# Side-chain choices for a minibinder against cytidine deaminase

This site on cytidine deaminase poses a problem of mixed chemistry. Hydrophobic side chains on its strands lie beside charged residues and loops with exposed backbone groups, so a binder has to cover the greasy surface while leaving polar groups with water or another partner.

Target sequence: MLCRKAEEALENAYCPYSKYRVGAAVMTGSGKVYTGCNIENSSYGASNCGERTAVFNAVSSGERNLTAIAVFTDIGNPPPFPCGICRQVLSEFCGGDTPVIVFDGEKSVYNLTLEELLPYSFELKSES

The starting binder is a helical protein of 75 residues: GKERIIRELRDLAEELGDDKVQWAAEAFAQAIRQGIDFDTEATLYQFFEPEDMDYYREPYDRLKEMAERYLRMRQ

In silico complex, binder last:
């Protein structure tokens, strides 16, 4: 269900510049799920990634206890790994142990934690 | 203690090598470590589709037992 909700959220992506759609979903301890998609801007710094959108939807709905994050792209290569800025935003509301499921339409799955997405350790390899 | 239950959850995920079992085990482990209150069935439902339950019944029930054991310990 969590991963399926991330896939569904991708359909609303606004990405005319990169053509790279990302859907994301976050789960709370009660099992509620909040979703988001990437929303690009012609000024790249103003773009908003899907996982950040999902967390902000959860937090703006009053949630603080997030237990899992899923991030999906439908094309693959590259996988939709959260960047350092998005990791920093997520870390404000999620512990470093929070599972982050990164997956794509080519059936690659990466089982990470938030702390494994460190900025200067950004070499994330497929474990195939 | 809670560290034992976290280890059991992770041991089950490692034993089976299945992504869904791993996702559920890590979600419970993170919640237990951080003191996040949780609903066991609602959490499991997000990772296991009803149509797959013939295959996942045993690991599902083992995850549920571990999570519920923690919740009883907290009371």
């Amino acid at each position: 269900m969590l991963c399926r909700k991330a896939e569904e959220a991708l359909e609303n992506a606004y990405c005319p510049y990169s053509k790279y759609r990302v859907g994301a979903a976050v789960m709370t301890g009660s099992g509620k799920v909040y979703t988001g998609c990437n929303i690009e801007n012609s000024s790249y710094g103003a773009s908003n990634c899907g996982e950040r959108t999902a967390v902000f939807n959860a937090v703006s709905s009053g949630e603080r206890n997030l237990t899992a994050i899923a991030v999906f792209t439908d094309i693959g290569n590259p996988p939709p790994f959260p960047c350092g800025i998005c990791r920093q935003v997520l870390s404000e509301f999620c512990g470093g142990d929070t599972p982050v499921i990164v997956f794509d339409g080519e059936k690659s799955v990466y089982n990470l934690t938030l702390e494994e997405l460190l900025p200067y350790s950004f070499e994330l390899k497929s474990e195939s | 203690g809670k560290e034992r239950i976290i280890r059991e959850l992770r041991d089950l995920a490692e034993e089976l090598g299945d992504d869904k079992v791993q996702w559920a085990a890590e979600a419970f482990a993170q919640a237990i470590r951080q003191g996040i209150d949780f609903d066991t069935e609602a959490t499991l439902y997000q990772f296991f589709e009803p149509e797959d339950m013939d295959y996942y019944r045993e690991p599902y029930d083992r995850l549920k037992e571990m999570a519920e054991r923690y919740l009883r310990m907290r009371q």

Each trial makes one mutation in the baseline, meaning the best binder so far. All structures, gains, losses and ties described here are computational estimates, not measurements.

Trial 1. What does E26R, a charge reversal in the binder's second helix, do? Result: it is predicted to be strongly beneficial and becomes the baseline. Glu26 rests against target Pro99. Arginine keeps that contact, reaches target Thr113 and hydrogen-bonds to the backbone of target Asn111, although binder Gln22 lets go of that residue. The gain may owe more to removing a negative charge near target Asp97 and Glu116 than to the added contacts.

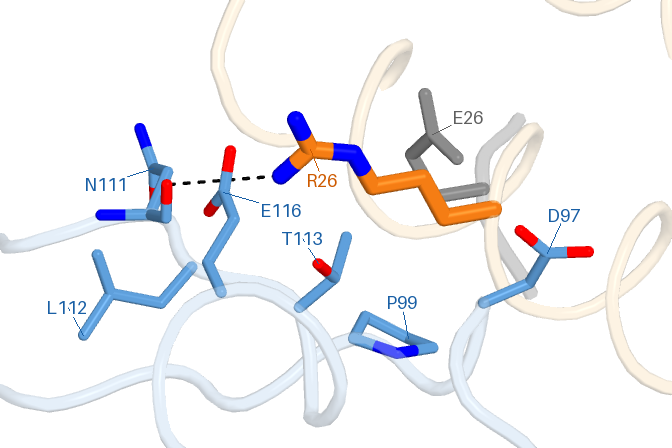
E26R near target Pro99, Asn111 and Thr113, with the old side chain gray, the new one orange and target residues blue. In every panel, a dashed line is a polar contact in that particular model; some don't hold up in repeat predictions, and the text doesn't count them.

Trial 2. How does E49K, a charge reversal in a binder loop, fare? Result: it underperforms in silico and is dropped. Glu49 forms a salt bridge with target Arg4, and it both touches target Met1 and hydrogen-bonds to its backbone. Lysine finds no lasting partner, plausibly because the arginine repels it.

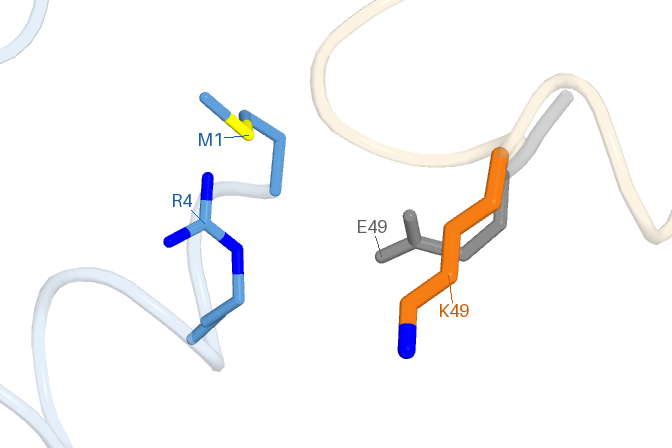
E49K beside target Met1 and Arg4.

Trial 3. What happens when W23F changes an aromatic ring in the second helix? Result: the mutation is predicted to be deleterious, so Trp23 stays. Tryptophan lies against target Cys3, Ile101 and Asn111 and hydrogen-bonds to the last. Phenylalanine keeps Ile101 but shifts toward target Leu2, Ala68 and Pro99. Its ring has no hydrogen-bond donor, which may explain the loss.

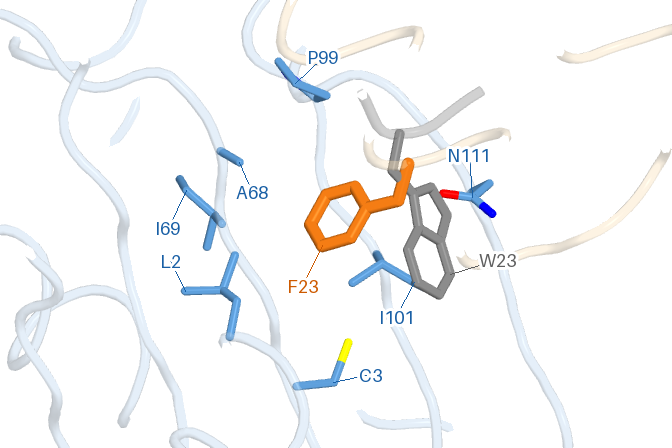
W23F among target Leu2, Cys3, Ile101 and Asn111.

Trial 4. And the opposite exchange, F47W, in the third helix? Result: it underperforms by a wide margin in silico and is set aside. Phe47 nestles among target Leu2, Met27 and Ala68. Tryptophan retains these and adds target Ile101, but binder Asp19 loses its hydrogen bond to target Asn111 as contacts rearrange elsewhere. The larger ring may alter how the binder sits.

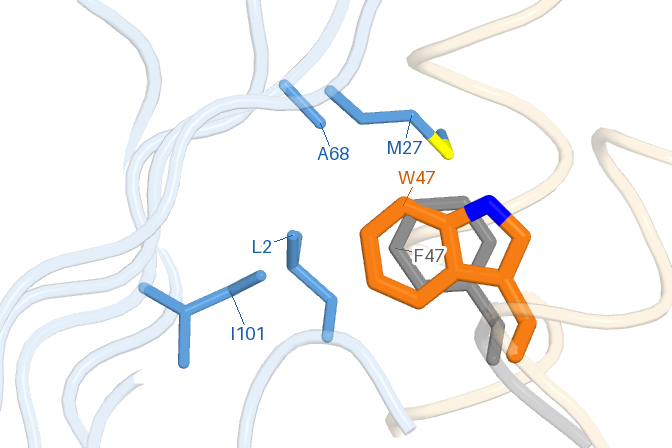
F47W with target Leu2, Met27, Ala68 and Ile101.

Trial 5. What does Q46K do at the neighboring position? Result: it is predicted to be strongly deleterious, and Gln46 remains. The glutamine's backbone pairs with target Met1 and Leu2, while its side chain hydrogen-bonds to the backbones of target Leu2 and Gly31. Lysine still lies against target Met27 and Val33, but loses the Met1 pairing and the side-chain bond to Leu2. A charge probably suits this partly hydrophobic spot less than a neutral amide does.

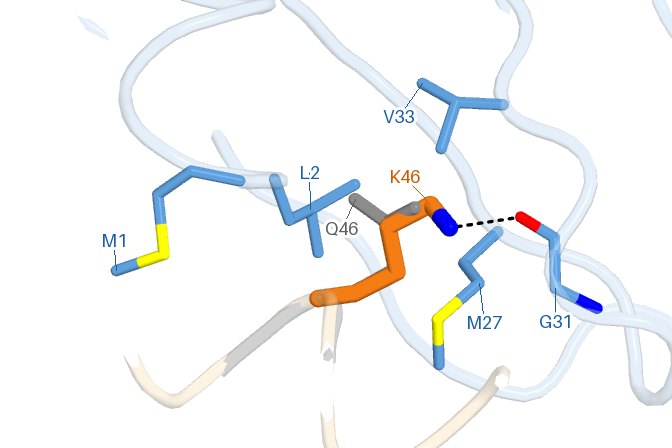
Q46K amid target Met1, Leu2, Met27, Gly31 and Val33.

Trial 6. What comes of shortening a polar side chain in the second helix with Q30S? Result: serine outperforms glutamine in silico and joins the baseline. It keeps the hydrogen bond to target Thr98 while giving up contacts with target Leu66, Thr67 and Gly95. Binder Gln34 now hydrogen-bonds to target Asn65 and the Leu66 backbone, suggesting that the smaller residue makes room for its neighbor.

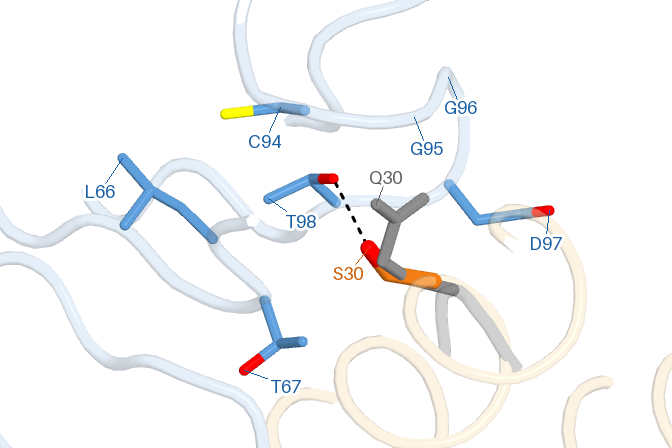
Q30S near target Leu66, Thr67, Asp97 and Thr98.

Trial 7. How does the same position respond to the hydrophobic substitution S30I? Result: the predicted effect is strongly deleterious, and Ser30 is kept. Isoleucine touches target Thr67 and Asp97 but cannot make serine's hydrogen bond to target Thr98. Binder Gln34 also loses its bond to target Asn65. Both added bulk and lost polarity may contribute.

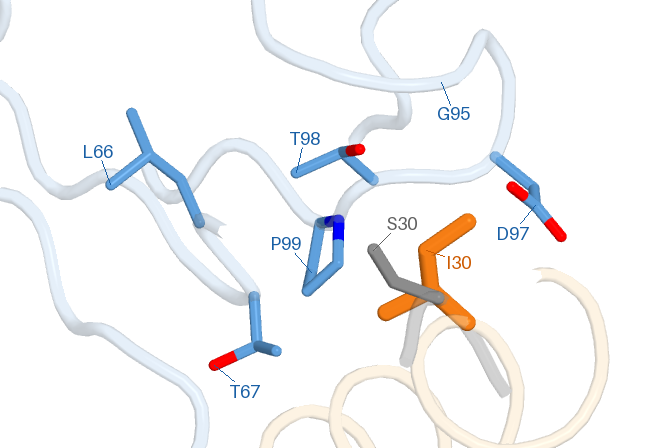
S30I alongside target Thr67, Asp97 and Thr98.

Trial 8. What if A29K puts a positive charge on the second helix? Result: it is predicted to be neutral, leaving the baseline unchanged. Like alanine, lysine simply rests against target Asp97. It forms no salt bridge, and binder Arg10 loses its own bridge to that aspartate, so the extra charge appears to buy nothing.

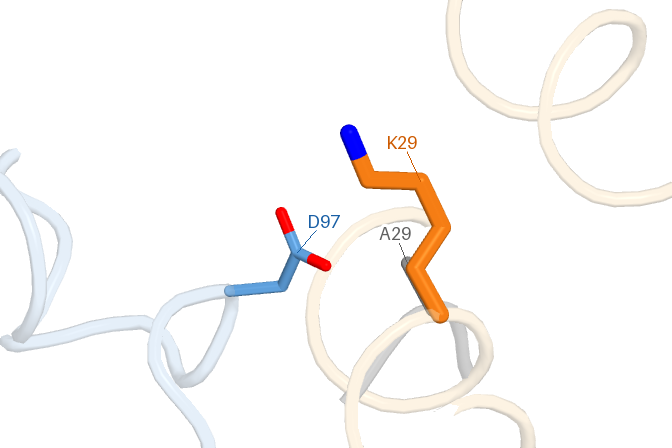
A29K next to target Asp97.

Trial 9. What follows when R26N installs a shorter, uncharged residue? Result: the two designs perform about equally in silico, and Arg26 stays. Asparagine keeps the contact with target Pro99 but no longer reaches target Thr113. This suggests that losing glutamate matters more here than gaining arginine's length or charge.

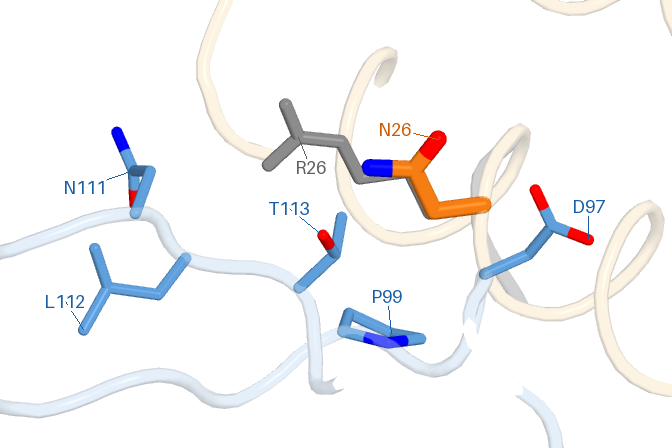
R26N near target Pro99, Asn111 and Thr113.

Trial 10. Does the change in branching from I36L matter in a binder loop? Result: the mutation is predicted to be neutral and is not carried forward. Either isomer leans on target Asn65. Several binder contacts with target Met1 change, with no evident net effect.

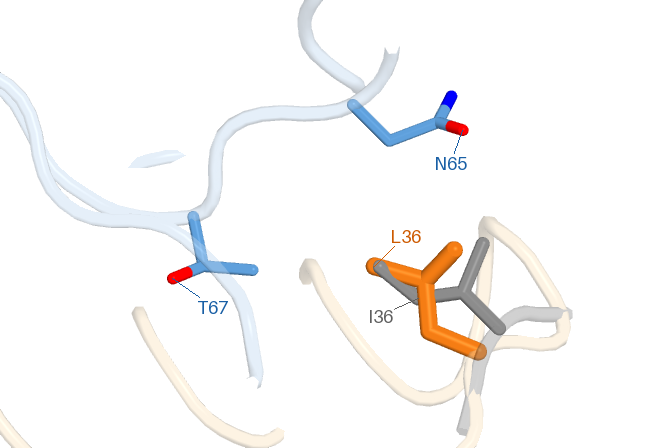
I36L beside target Asn65 and Thr67.

Trial 11. What is the effect of removing a charge from the second helix with D19N? Result: it is neutral in silico, so Asp19 remains. Both side chains hydrogen-bond to target Asn111, an interaction that apparently needs no negative charge.

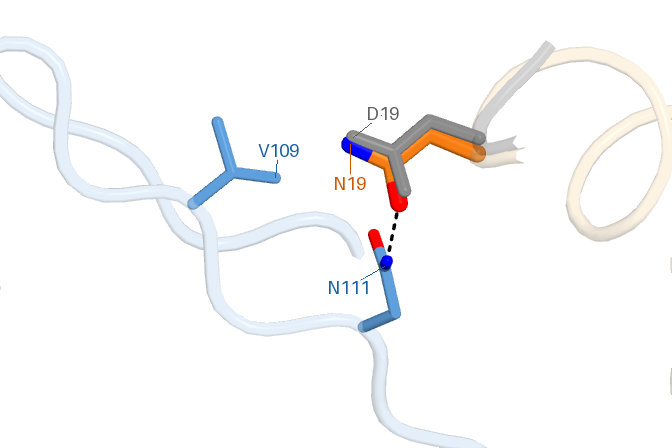
D19N with target Val109 and Asn111.

Trial 12. How does F47V, which trades a ring for a small branched group, perform? Result: it underperforms heavily in silico and is discarded. Valine loses phenylalanine's contacts with target Leu2, Met27 and Ala68 and only grazes target Met1. It is probably too short to cover this hydrophobic patch. Binder Trp23 also loses its hydrogen bond to target Asn111.

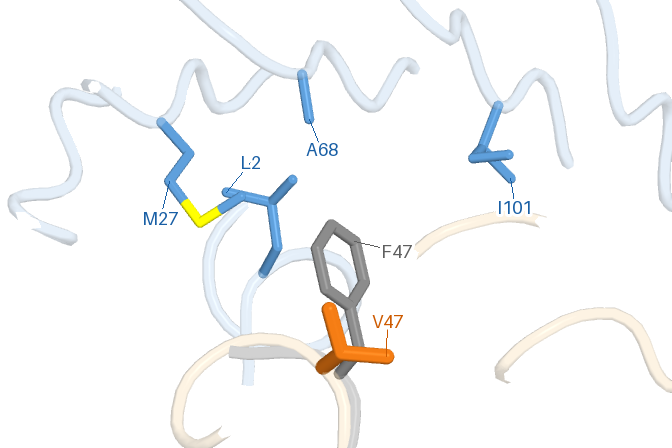
F47V among target Leu2, Met27, Ala68 and Ile101.

Trial 13. What happens when Q46N shortens the amide side chain in the third helix? Result: the prediction is neutral, and the baseline keeps Gln46. Asparagine preserves the backbone pairing with target Met1 and Leu2 and the hydrogen bond to target Gly31. The side-chain bond to Leu2 and the contact with target Val33 disappear, so both seem dispensable.

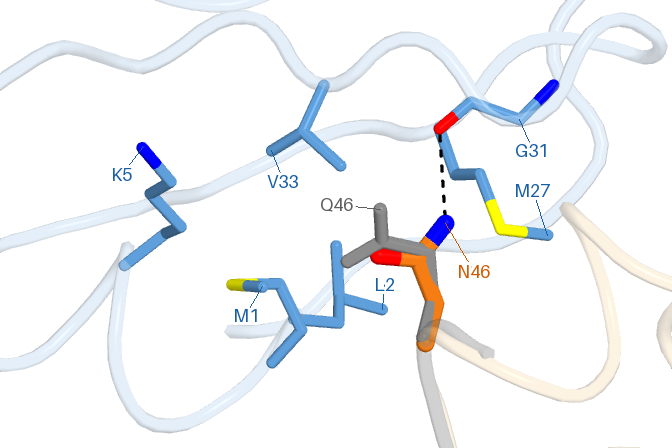
Q46N amid target Met1, Leu2, Met27, Gly31 and Val33.

Trial 14. What does R10Q do in the binder's first helix? Result: it roughly ties the baseline in silico and is not adopted. Arg10 forms a salt bridge with target Asp97, whereas glutamine hardly reaches it. The bridge seems to contribute little, as is common for ion pairs that compete with water.

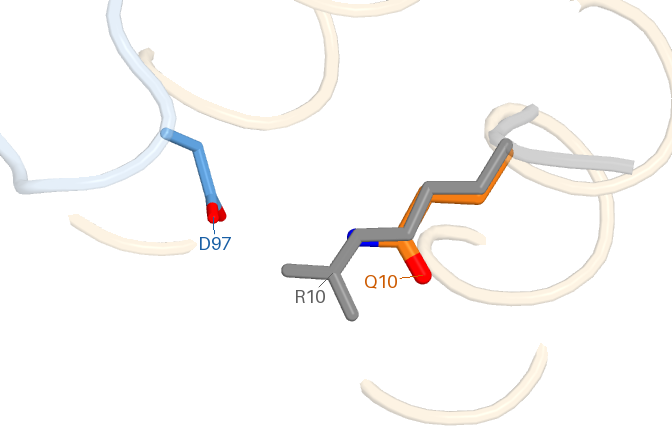
R10Q near target Asp97.

Trial 15. How does A29I, adding hydrophobic bulk to the second helix, fare? Result: it is predicted to be beneficial and enters the baseline. Isoleucine touches target Asp97 just as alanine does, while binder Ser30 stops touching it. The contacts do not explain the gain, though a closer fit by the branched side chain is possible.

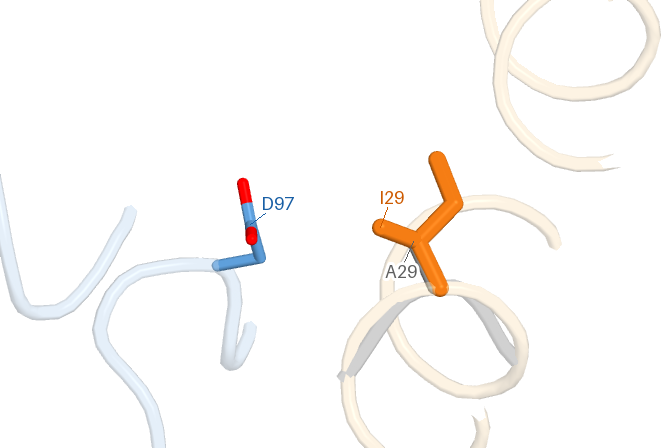
A29I beside target Asp97.

Trial 16. What comes of Q34R, farther along the same helix? Result: it underperforms in silico, so Gln34 stays. Both residues lie against target Cys94 and Gly95 and hydrogen-bond to the backbone of target Leu66. Arginine exchanges the bond to target Asn65 for one to the backbone of target Phe93, apparently a poor trade.

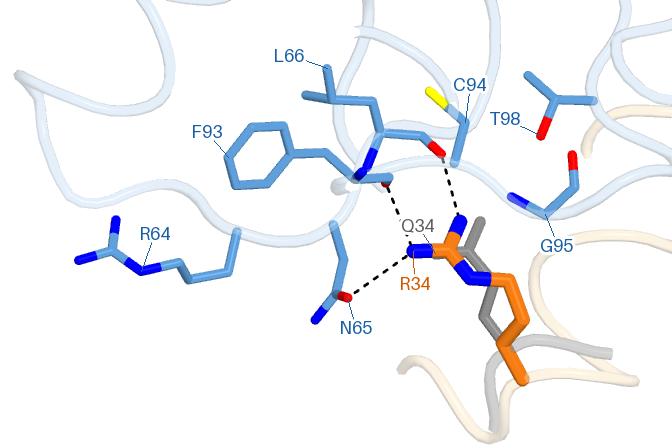
Q34R with target Asn65, Leu66, Phe93, Cys94 and Gly95.

The best design in this ranked series carries E26R/A29I/Q30S. It far outperforms the start in silico, and its interface is predicted with confidence.

Final sequence: GKERIIRELRDLAEELGDDKVQWAARAFISAIRQGIDFDTEATLYQFFEPEDMDYYREPYDRLKEMAERYLRMRQ

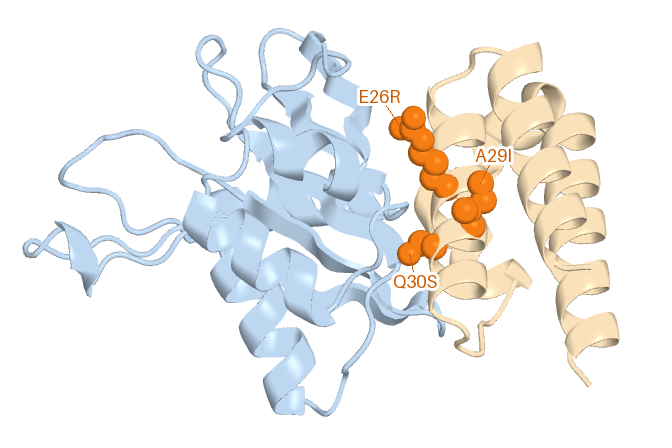
The final complex, with the target pale blue, the binder pale orange and the side chains changed by E26R/A29I/Q30S as orange spheres.

For this target, the predictions favor an interface built on aromatics of particular sizes. Binder Phe47 covers target Leu2, Met27 and Ala68, while binder Trp23 combines hydrophobic contact with a hydrogen bond to target Asn111. Around them, the preferred binder has a neutral amide at 46, an acid at 49 facing target Arg4, and a small polar Ser30 alongside Gln34 to engage the target's loops. Isoleucine is the best residue tried at binder position 29, and either arginine or asparagine serves at 26. Binder positions 10, 19 and 36 tolerate the substitutions tested.

The predictions argue against giving the binder glutamate at 26, a positive charge at 34, 46 or 49, a bulky hydrophobe at 30, a ring without a donor at 23, or a side chain much larger or smaller than phenylalanine at 47.